A nanobody against a bacterial nucleotidyltransferase, one mutation at a time

The target was a bacterial nucleotidyltransferase, or possibly a single domain of one. Its binding site combined a largely hydrophobic stretch of strand with neighbouring helices, loops and several charged side chains.

Target sequence: MKTDKSINQFGLRESDLAYIVKTLSRFDTIDKAIIFGSRAKGTYRNGSDVDIAIKGTIDLKTIAKLSYLLNQESFMPYKFDIVNYSKTQHGDLKEHIDRVGILIYDKNILQSA

Starting nanobody sequence: QLQLVESGGGLVQAGGSLRLSCTASGSTYSMGWFRQGPGKEREFVAYIFNKVGLIYYADSVKGRFTISRDNAKNTLYLQMNSLKSEDTAVYYCAAKRGLLDDDLVWGKGTRVTVSS

Predicted structure:
């Protein structure tokens, strides 16, 4: 069994990933969250952003609040970049997420009880 | 098209163990186990969320159940230890073909009965 301090494939402590998922679960309007970018590809470097796409009924207040909770309140040593998957206008970004993205949260799976 | 076939259910005494299997007819993005107990709604048990093996468990089964996948055999397993009467349920395998698919493909289920 891995401990909370184990580093996962994203270069994150397992406890930090658990905190991210718990934070996401506080939002009824977030249906899914996907890590993309270098941490999804395994090409991250020290200081790489944690890129997260969220899908659901997402407005700008949700993005701002989630970003604040992860970047400012959490005391985690990472910089988070949060995007609304449903409003990406760039086909290249959407294709990248679809190709290399790694699902880390799905409300319909984790909160079905 | 994608089909999921569970096996390994049965009658077991409390404190005992069972291992469930689920074979998929093709490749999947993610797979997991749900269960439906008598008079209850279907609930999440354990899920392997992505192709790199991120795993979540329901609080009620943590430390007792272990999910694993053999990608070469397209087979998902659930090792259930220290079984309790409240674990009595029909256990369903579920899978997604793609990252953002909303629809889960469901197996027909396998019954687990834990005698008190």
């Amino acid at each position: 069994m891995k401990t909370d301090k184990s580093i996962n494939q994203f270069g994150l402590r397992e406890s930090d990933l658990a905190y991210i998922v718990k934070t996401l679960s506080r939002f009824d309007t977030i249906d899914k969250a996907i890590i993309f970018g270098s941490r999804a590809k395994g090409t991250y470097r020290n200081g790489s952003d944690v890129d997260i796409a969220i899908k659901g009924t997402i407005d700008l207040k949700t993005i701002a609040k989630l970003s604040y909770l992860l970047n400012q309140e959490s005391f985690m040593p990472y910089k988070f970049d949060i995007v609304n998957y449903s409003k990406t206008q760039h086909g290249d970004l959407k294709e990248h997420i679809d190709r290399v993205g790694i699902l880390i949260y799905d409300k319909n799976i984790l909160q079905s009880a | 098209q994608l089909q999921l076939v569970e096996s390994g259910g049965g009658l077991v005494q409390a404190g005992g163990s069972l291992r469930l299997s689920c074979t998929a007819s093709g490749s999947t993005y993610s797979m997991g186990w749900f269960r439906q107990g008598p008079g209850k709604e279907r609930e999440f048990v354990a899920y392997i969320f992505n192709k790199v093996g991120l795993i979540y468990y329901a609080d009620s089964v943590k430390g007792r159940f272990t999910i694993s996948r053999d990608n070469a055999k397209n087979t998902l397993y659930l090792q259930m230890n220290s079984l309790k009467s409240e674990d009595t349920a029909v256990y369903y395998c579920a899978a997604k073909r793609g990252l953002l698919d909303d629809d889960l493909v469901w197996g027909k289920g396998t019954r687990v009965t834990v005698s008190s």

Residues are numbered sequentially along each chain, not by an antibody scheme. All structures and changes in binding described here were computed, not measured.

The central strand of the target ran from I102 to D106. Around it lay the target's helical residues L17, V21, Y85, D98, I109 and L110, along with K32, I34 and K55 on other strands. Each variant was made from the running best and compared with it, beginning with the starting nanobody.

Within the binder, the L54M change was predicted to leave affinity about the same. Leucine had rested against target L17 and I104, and methionine did likewise. Elsewhere, binder Y29 gained packing against target L103, while binder F34 and F44 lost it against target I109 and L110, respectively. A hydrophobic side chain of similar size apparently served equally well, and the running best kept leucine.

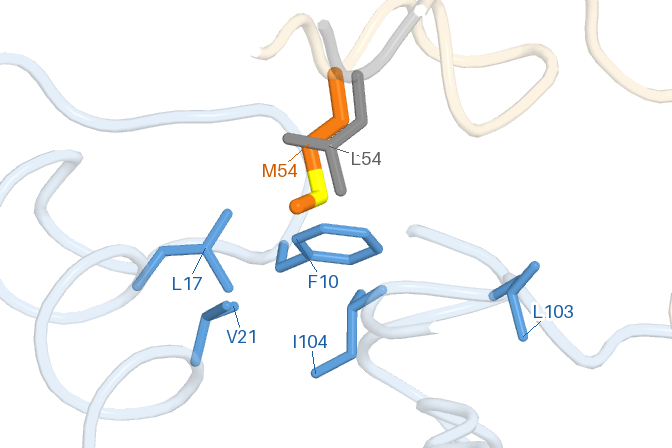
L54M among target F10, L17, V21, L103 and I104, with the old side chain gray, the new one orange and target residues blue. Only one of the repeated predictions is pictured each time, with dashes for its possible hydrogen bonds; a bond that most other predictions lack is treated as absent in the text.

The D101Y variant was predicted to bind less strongly. Aspartate had only grazed target K32, and tyrosine did no more, while binder V52 lost contact with target I102. The contacts at the mutated position did not explain the result.

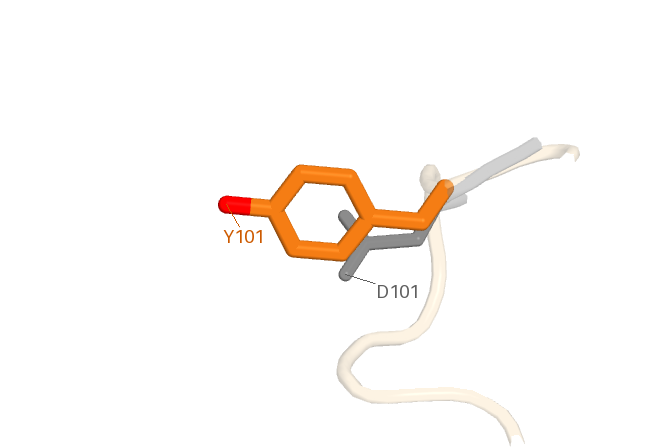
A close-up of D101Y in the binder.

Following L99V, modelled binding to the target was reduced. Leucine had reached target I34, D98, G101 and L103, whereas valine touched only L103. Valine is also hydrophobic, but it is shorter and branches next to the backbone, so it probably lacked the reach to cover this patch.

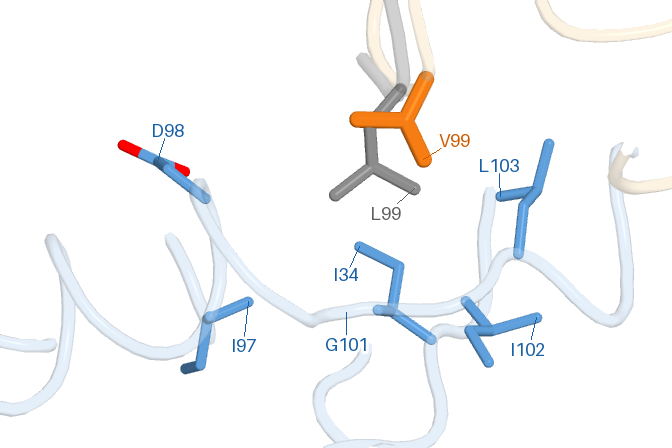
L99V with target I34, D98, G101, I102 and L103.

D102E was expected to leave the strength of the complex roughly unchanged. Aspartate had formed a salt bridge with target K32, and the longer glutamate kept it while adding another to target K55. An extra salt bridge may bring little when the charged groups must give up water and freedom of movement to form it. The mutation was not carried forward.

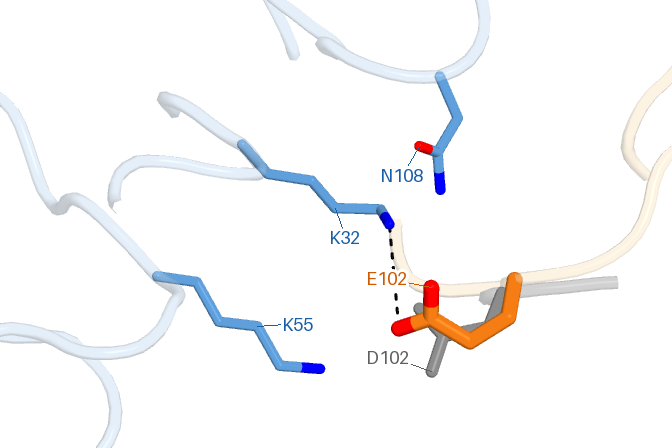
D102E beside target K32, K55 and N108.

In the model, K96R appeared to leave the binder no better or worse at binding. Lysine and arginine each formed a salt bridge with target D106 while sitting near the positive charge of target K32. The swap presumably preserved both the attraction and the repulsion, and lysine stayed.

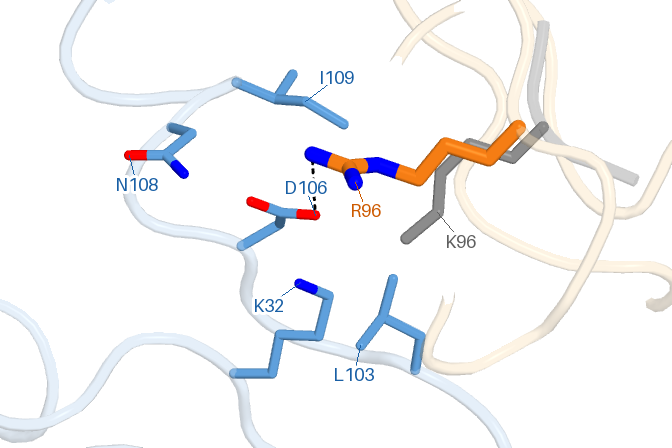
K96R with target K32, D106 and I109.

The Y56H change seemed to hurt predicted binding. Tyrosine had lain against target V21, I104 and L110 and formed a hydrogen bond to the backbone of I104. Histidine kept V21 and L110 but lost I104 altogether, and binder L100 also came away from target I34. The smaller ring probably could not place a polar group where the tyrosine hydroxyl had been.

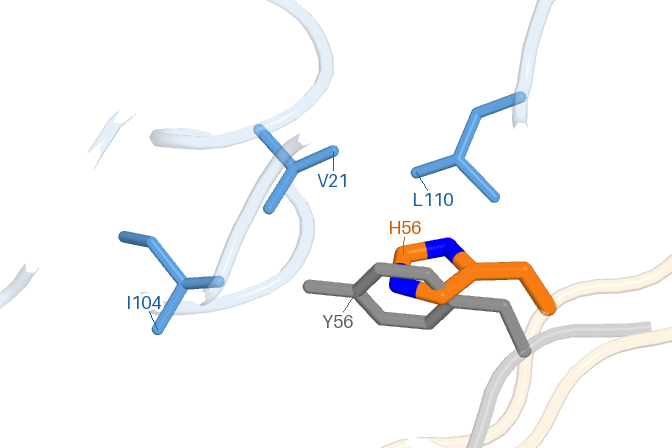
Y56H beside target V21, I104 and L110.

The L100A change decreased the binder's computed affinity. Leucine had fitted against target I34 and Y85, while alanine made no lasting contact with the target. Binder Y29 gained packing against target L103, but this apparently did not make up for the lost hydrophobic surface.

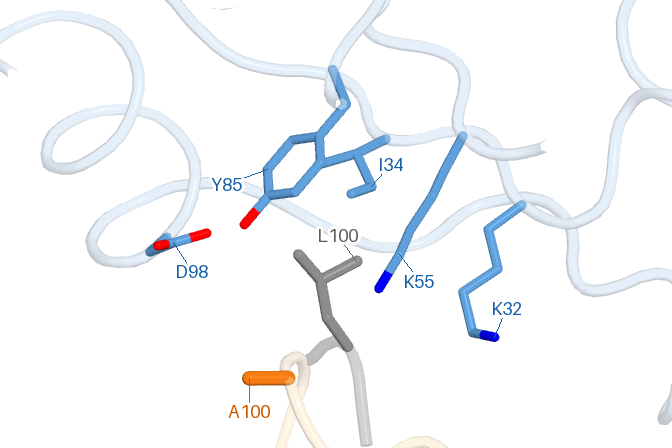
L100A with target K32, I34, K55, Y85 and D98.

The L100K variant probably bound less strongly, according to the prediction. Lysine gave up leucine's contacts with target I34 and Y85 and instead lay against target D98, forming a salt bridge. As with alanine, the hydrophobic patch lost its partner, and a new charge pair seemed a poor exchange.

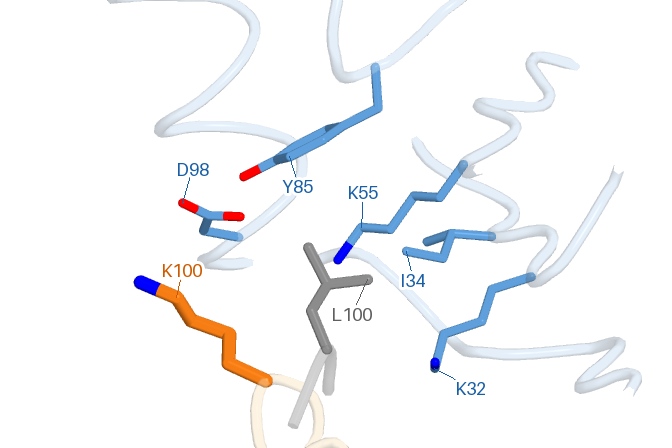
L100K near target I34, Y85 and D98.

Following Y56V, predicted binding was reduced. Valine retained contact with target L110 but lost V21 and I104, including the backbone hydrogen bond. Together with the histidine variant, this suggested that neither a ring nor hydrophobicity was enough, and that tyrosine's length and hydroxyl mattered.

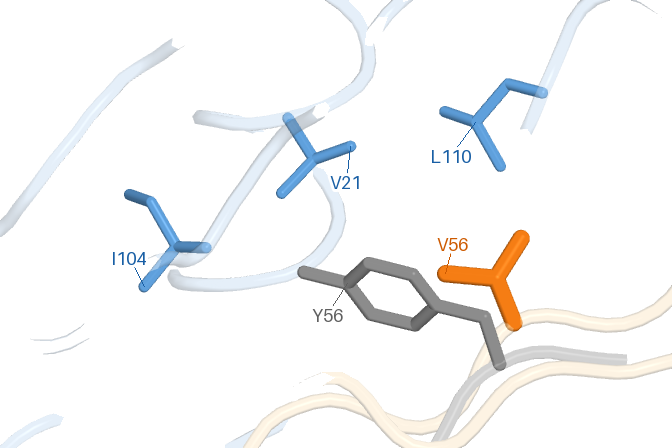
Y56V with target V21, I104 and L110.

Y29T was expected to weaken the complex. Tyrosine had made hydrogen bonds to the backbone of target G101 and L103, whereas threonine found no stable partner. Binder L99 also lost target I34 and G101, although binder V52 gained a backbone hydrogen bond to target Q9 and packing against target F10. Threonine has a hydroxyl too, but probably held it too far from the target.

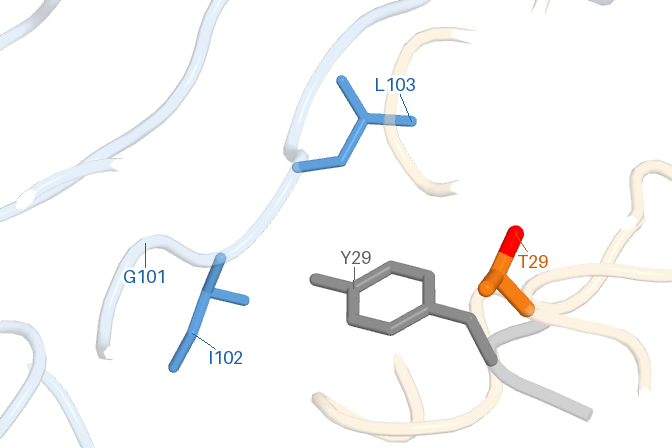
Y29T beside target G101, I102 and L103.

In the model, L54A appeared to leave the binder worse at binding the target. Leucine's contacts with target L17 and I104 disappeared, and alanine made no consistent ones of its own. Since methionine had been tolerated, the position seemed to need enough hydrophobic bulk to span the gap, with some freedom of shape.

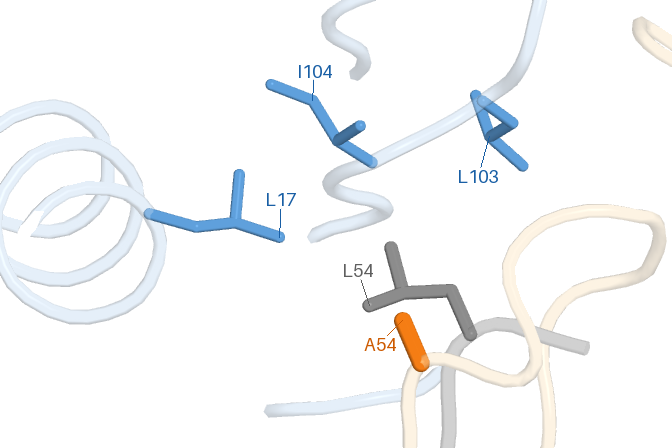
L54A with target L17, L103 and I104.

The K51F change seemed to hurt predicted binding badly. Lysine had only brushed target R99, yet with phenylalanine the binder could not be placed reliably on the target, so there were no new contacts to interpret. The old contact did not explain so large an effect, a reminder that a residue at the edge of an interface is not always free to change.

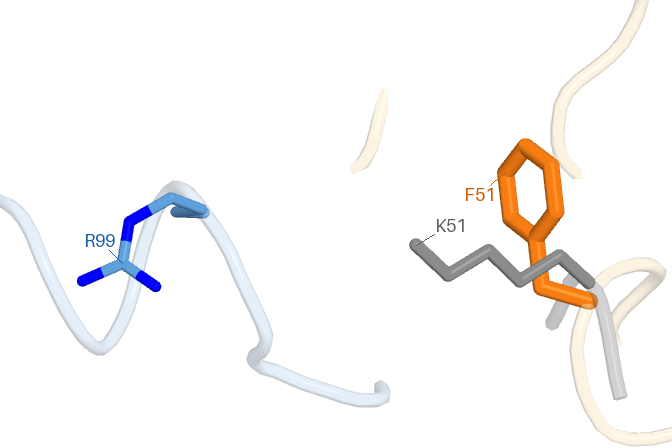
K51F near target R99.

Within the binder, N50M decreased the predicted affinity for the target. Asparagine had touched target I102 and formed a hydrogen bond to the backbone of target L103, and methionine held neither. Binder V52 exchanged target I102 for F10, binder K51 gained a backbone hydrogen bond to target Q9, and binder Y29 settled against target L103. These adjustments apparently could not replace a well-placed amide.

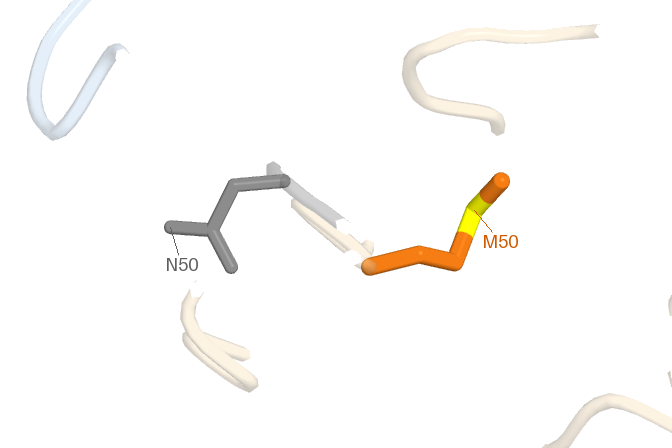
N50M, with the old binder superimposed on the new pose.

The Y56L variant was predicted to bind far less strongly. Where tyrosine had engaged target V21, I104 and L110, leucine gave no trustworthy arrangement of the complex. Its side chain cannot form the hydrogen bond to I104, which may have contributed. Histidine and valine had lost that bond too, however, so the greater size of this drop remained unexplained.

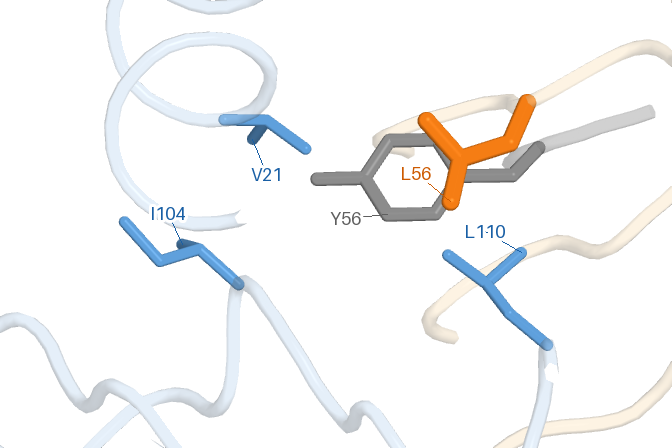
Y56L near target V21, I104 and L110.

Following L99M, modelled binding to the target was enhanced. Methionine kept leucine's contacts with target I34, G101 and L103 and traded target D98 for I102, while binder Y29 gained packing against target L103. Where valine had fallen short, a longer, unbranched side chain could probably follow the hydrophobic surface of the strand more closely. This variant became the running best, and M99 was carried forward.

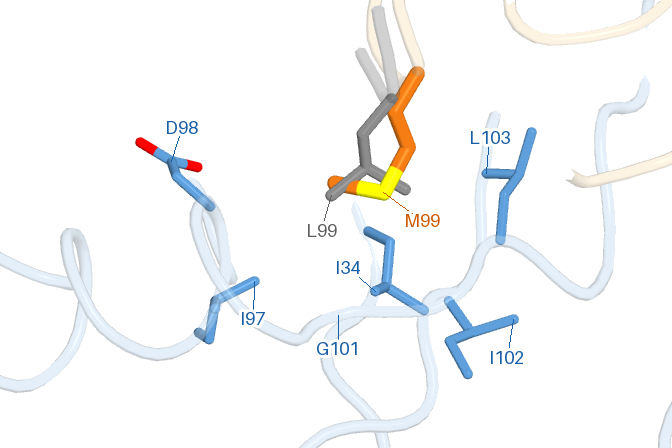
L99M among target I34, D98, G101, I102 and L103.

L100W, made on top of L99M, was expected to weaken the complex. Tryptophan kept leucine's contacts with target I34 and Y85, reached target K32 and K55, and formed a hydrogen bond to target D98. Binder K96 also gained target I109, but binder M99 lost its new contact with target I102. The large ring may have disturbed its neighbour or fitted poorly despite touching more of the target. The running best kept leucine.

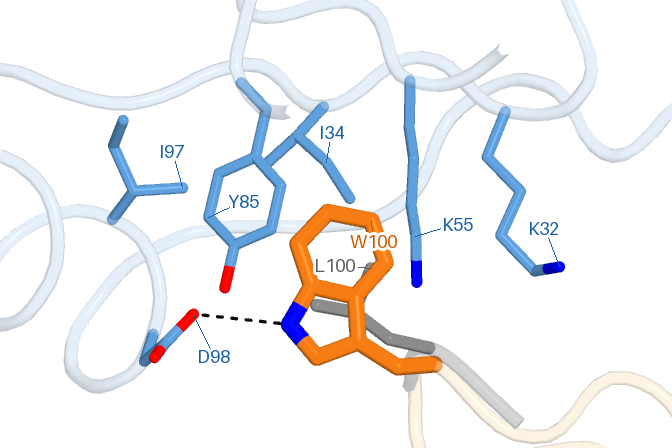
L100W with target K32, I34, K55, Y85 and D98.

In the model, F49L appeared to leave the binder better at binding the target. Phenylalanine had spread across target L103, I104, Y105, D106, I109 and L110, whereas leucine touched only L103, I104 and Y105. Elsewhere, binder K96 gained packing against target I109, and binder D101 gained a backbone hydrogen bond to target K32. The smaller side chain may have let the surrounding binder settle closer while still covering the strand. F49L joined L99M in the running best.

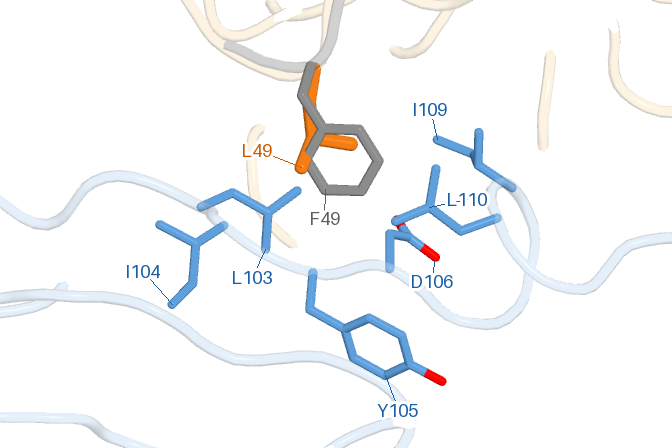
F49L beside target L103, I104, Y105, D106, I109 and L110.

The N50Q change, made on F49L+L99M, seemed to hurt predicted binding severely. Glutamine lost asparagine's contact with target I102 and its hydrogen bond to the backbone of target L103, with nothing stable in their place. Binder F34 and V52 came away from target I109 and I102, respectively, and binder D101 lost its hydrogen bond to target K32. Glutamine carries the same amide one carbon farther out, so this result and N50M suggested a position with little tolerance for extra length. Asparagine stayed.

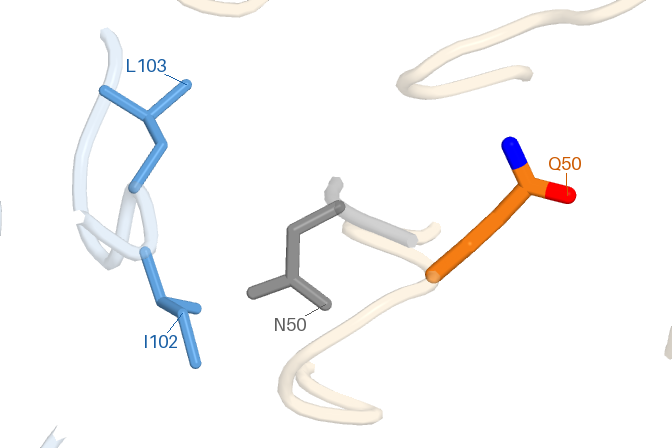
N50Q with target I102 and L103.

The best design overall was F49L+L99M. It was predicted to bind far better than the starting nanobody, and its interface was modelled with confidence.

Final nanobody sequence: QLQLVESGGGLVQAGGSLRLSCTASGSTYSMGWFRQGPGKEREFVAYILNKVGLIYYADSVKGRFTISRDNAKNTLYLQMNSLKSEDTAVYYCAAKRGMLDDDLVWGKGTRVTVSS

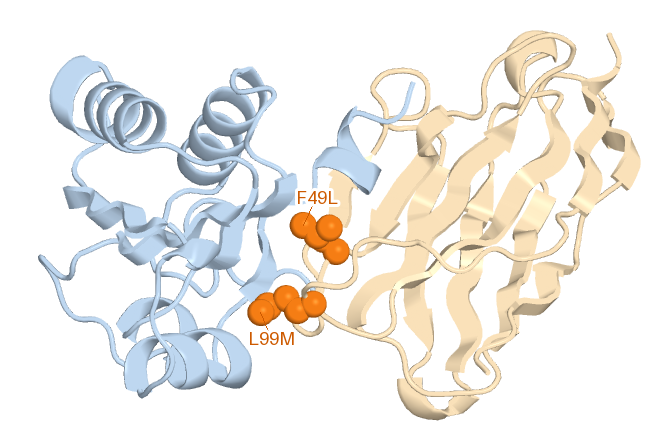
The whole final complex, with the target pale blue, the binder pale orange and the side chains of F49L+L99M as orange spheres.

For this target, the predictions favored a binder that made hydrogen bonds to the backbone of the central strand and surrounded them with fitted hydrophobic side chains. Binder Y29 and N50 bonded to the backbone of target L103, and binder Y56 to that of target I104. Every replacement tried at these positions lowered predicted binding, which argued for tyrosine at 29 and 56 and asparagine at 50.

Around those anchors, the predictions favored leucine at binder position 49 over the strand, leucine or methionine at 54 against target L17 and I104, methionine at 99 against target I34 and G101 to L103, and leucine at 100 against target I34 and Y85. Binder F34, F44 and Y47 covered target I109 and L110, but were never varied. Among the charges, lysine or arginine served at binder position 96 opposite target D106, and aspartate or glutamate at binder position 102 opposite target K32.

The changes to avoid in the binder, as far as the predictions went, were shortening the side chains at 54, 99 or 100, lengthening the one at 50, putting lysine or tryptophan at 100, and introducing phenylalanine at 51 or tyrosine at 101. Extra bulk or an added salt bridge did not by itself improve predicted binding, which seemed to depend more on each side chain having the length and shape to suit its place.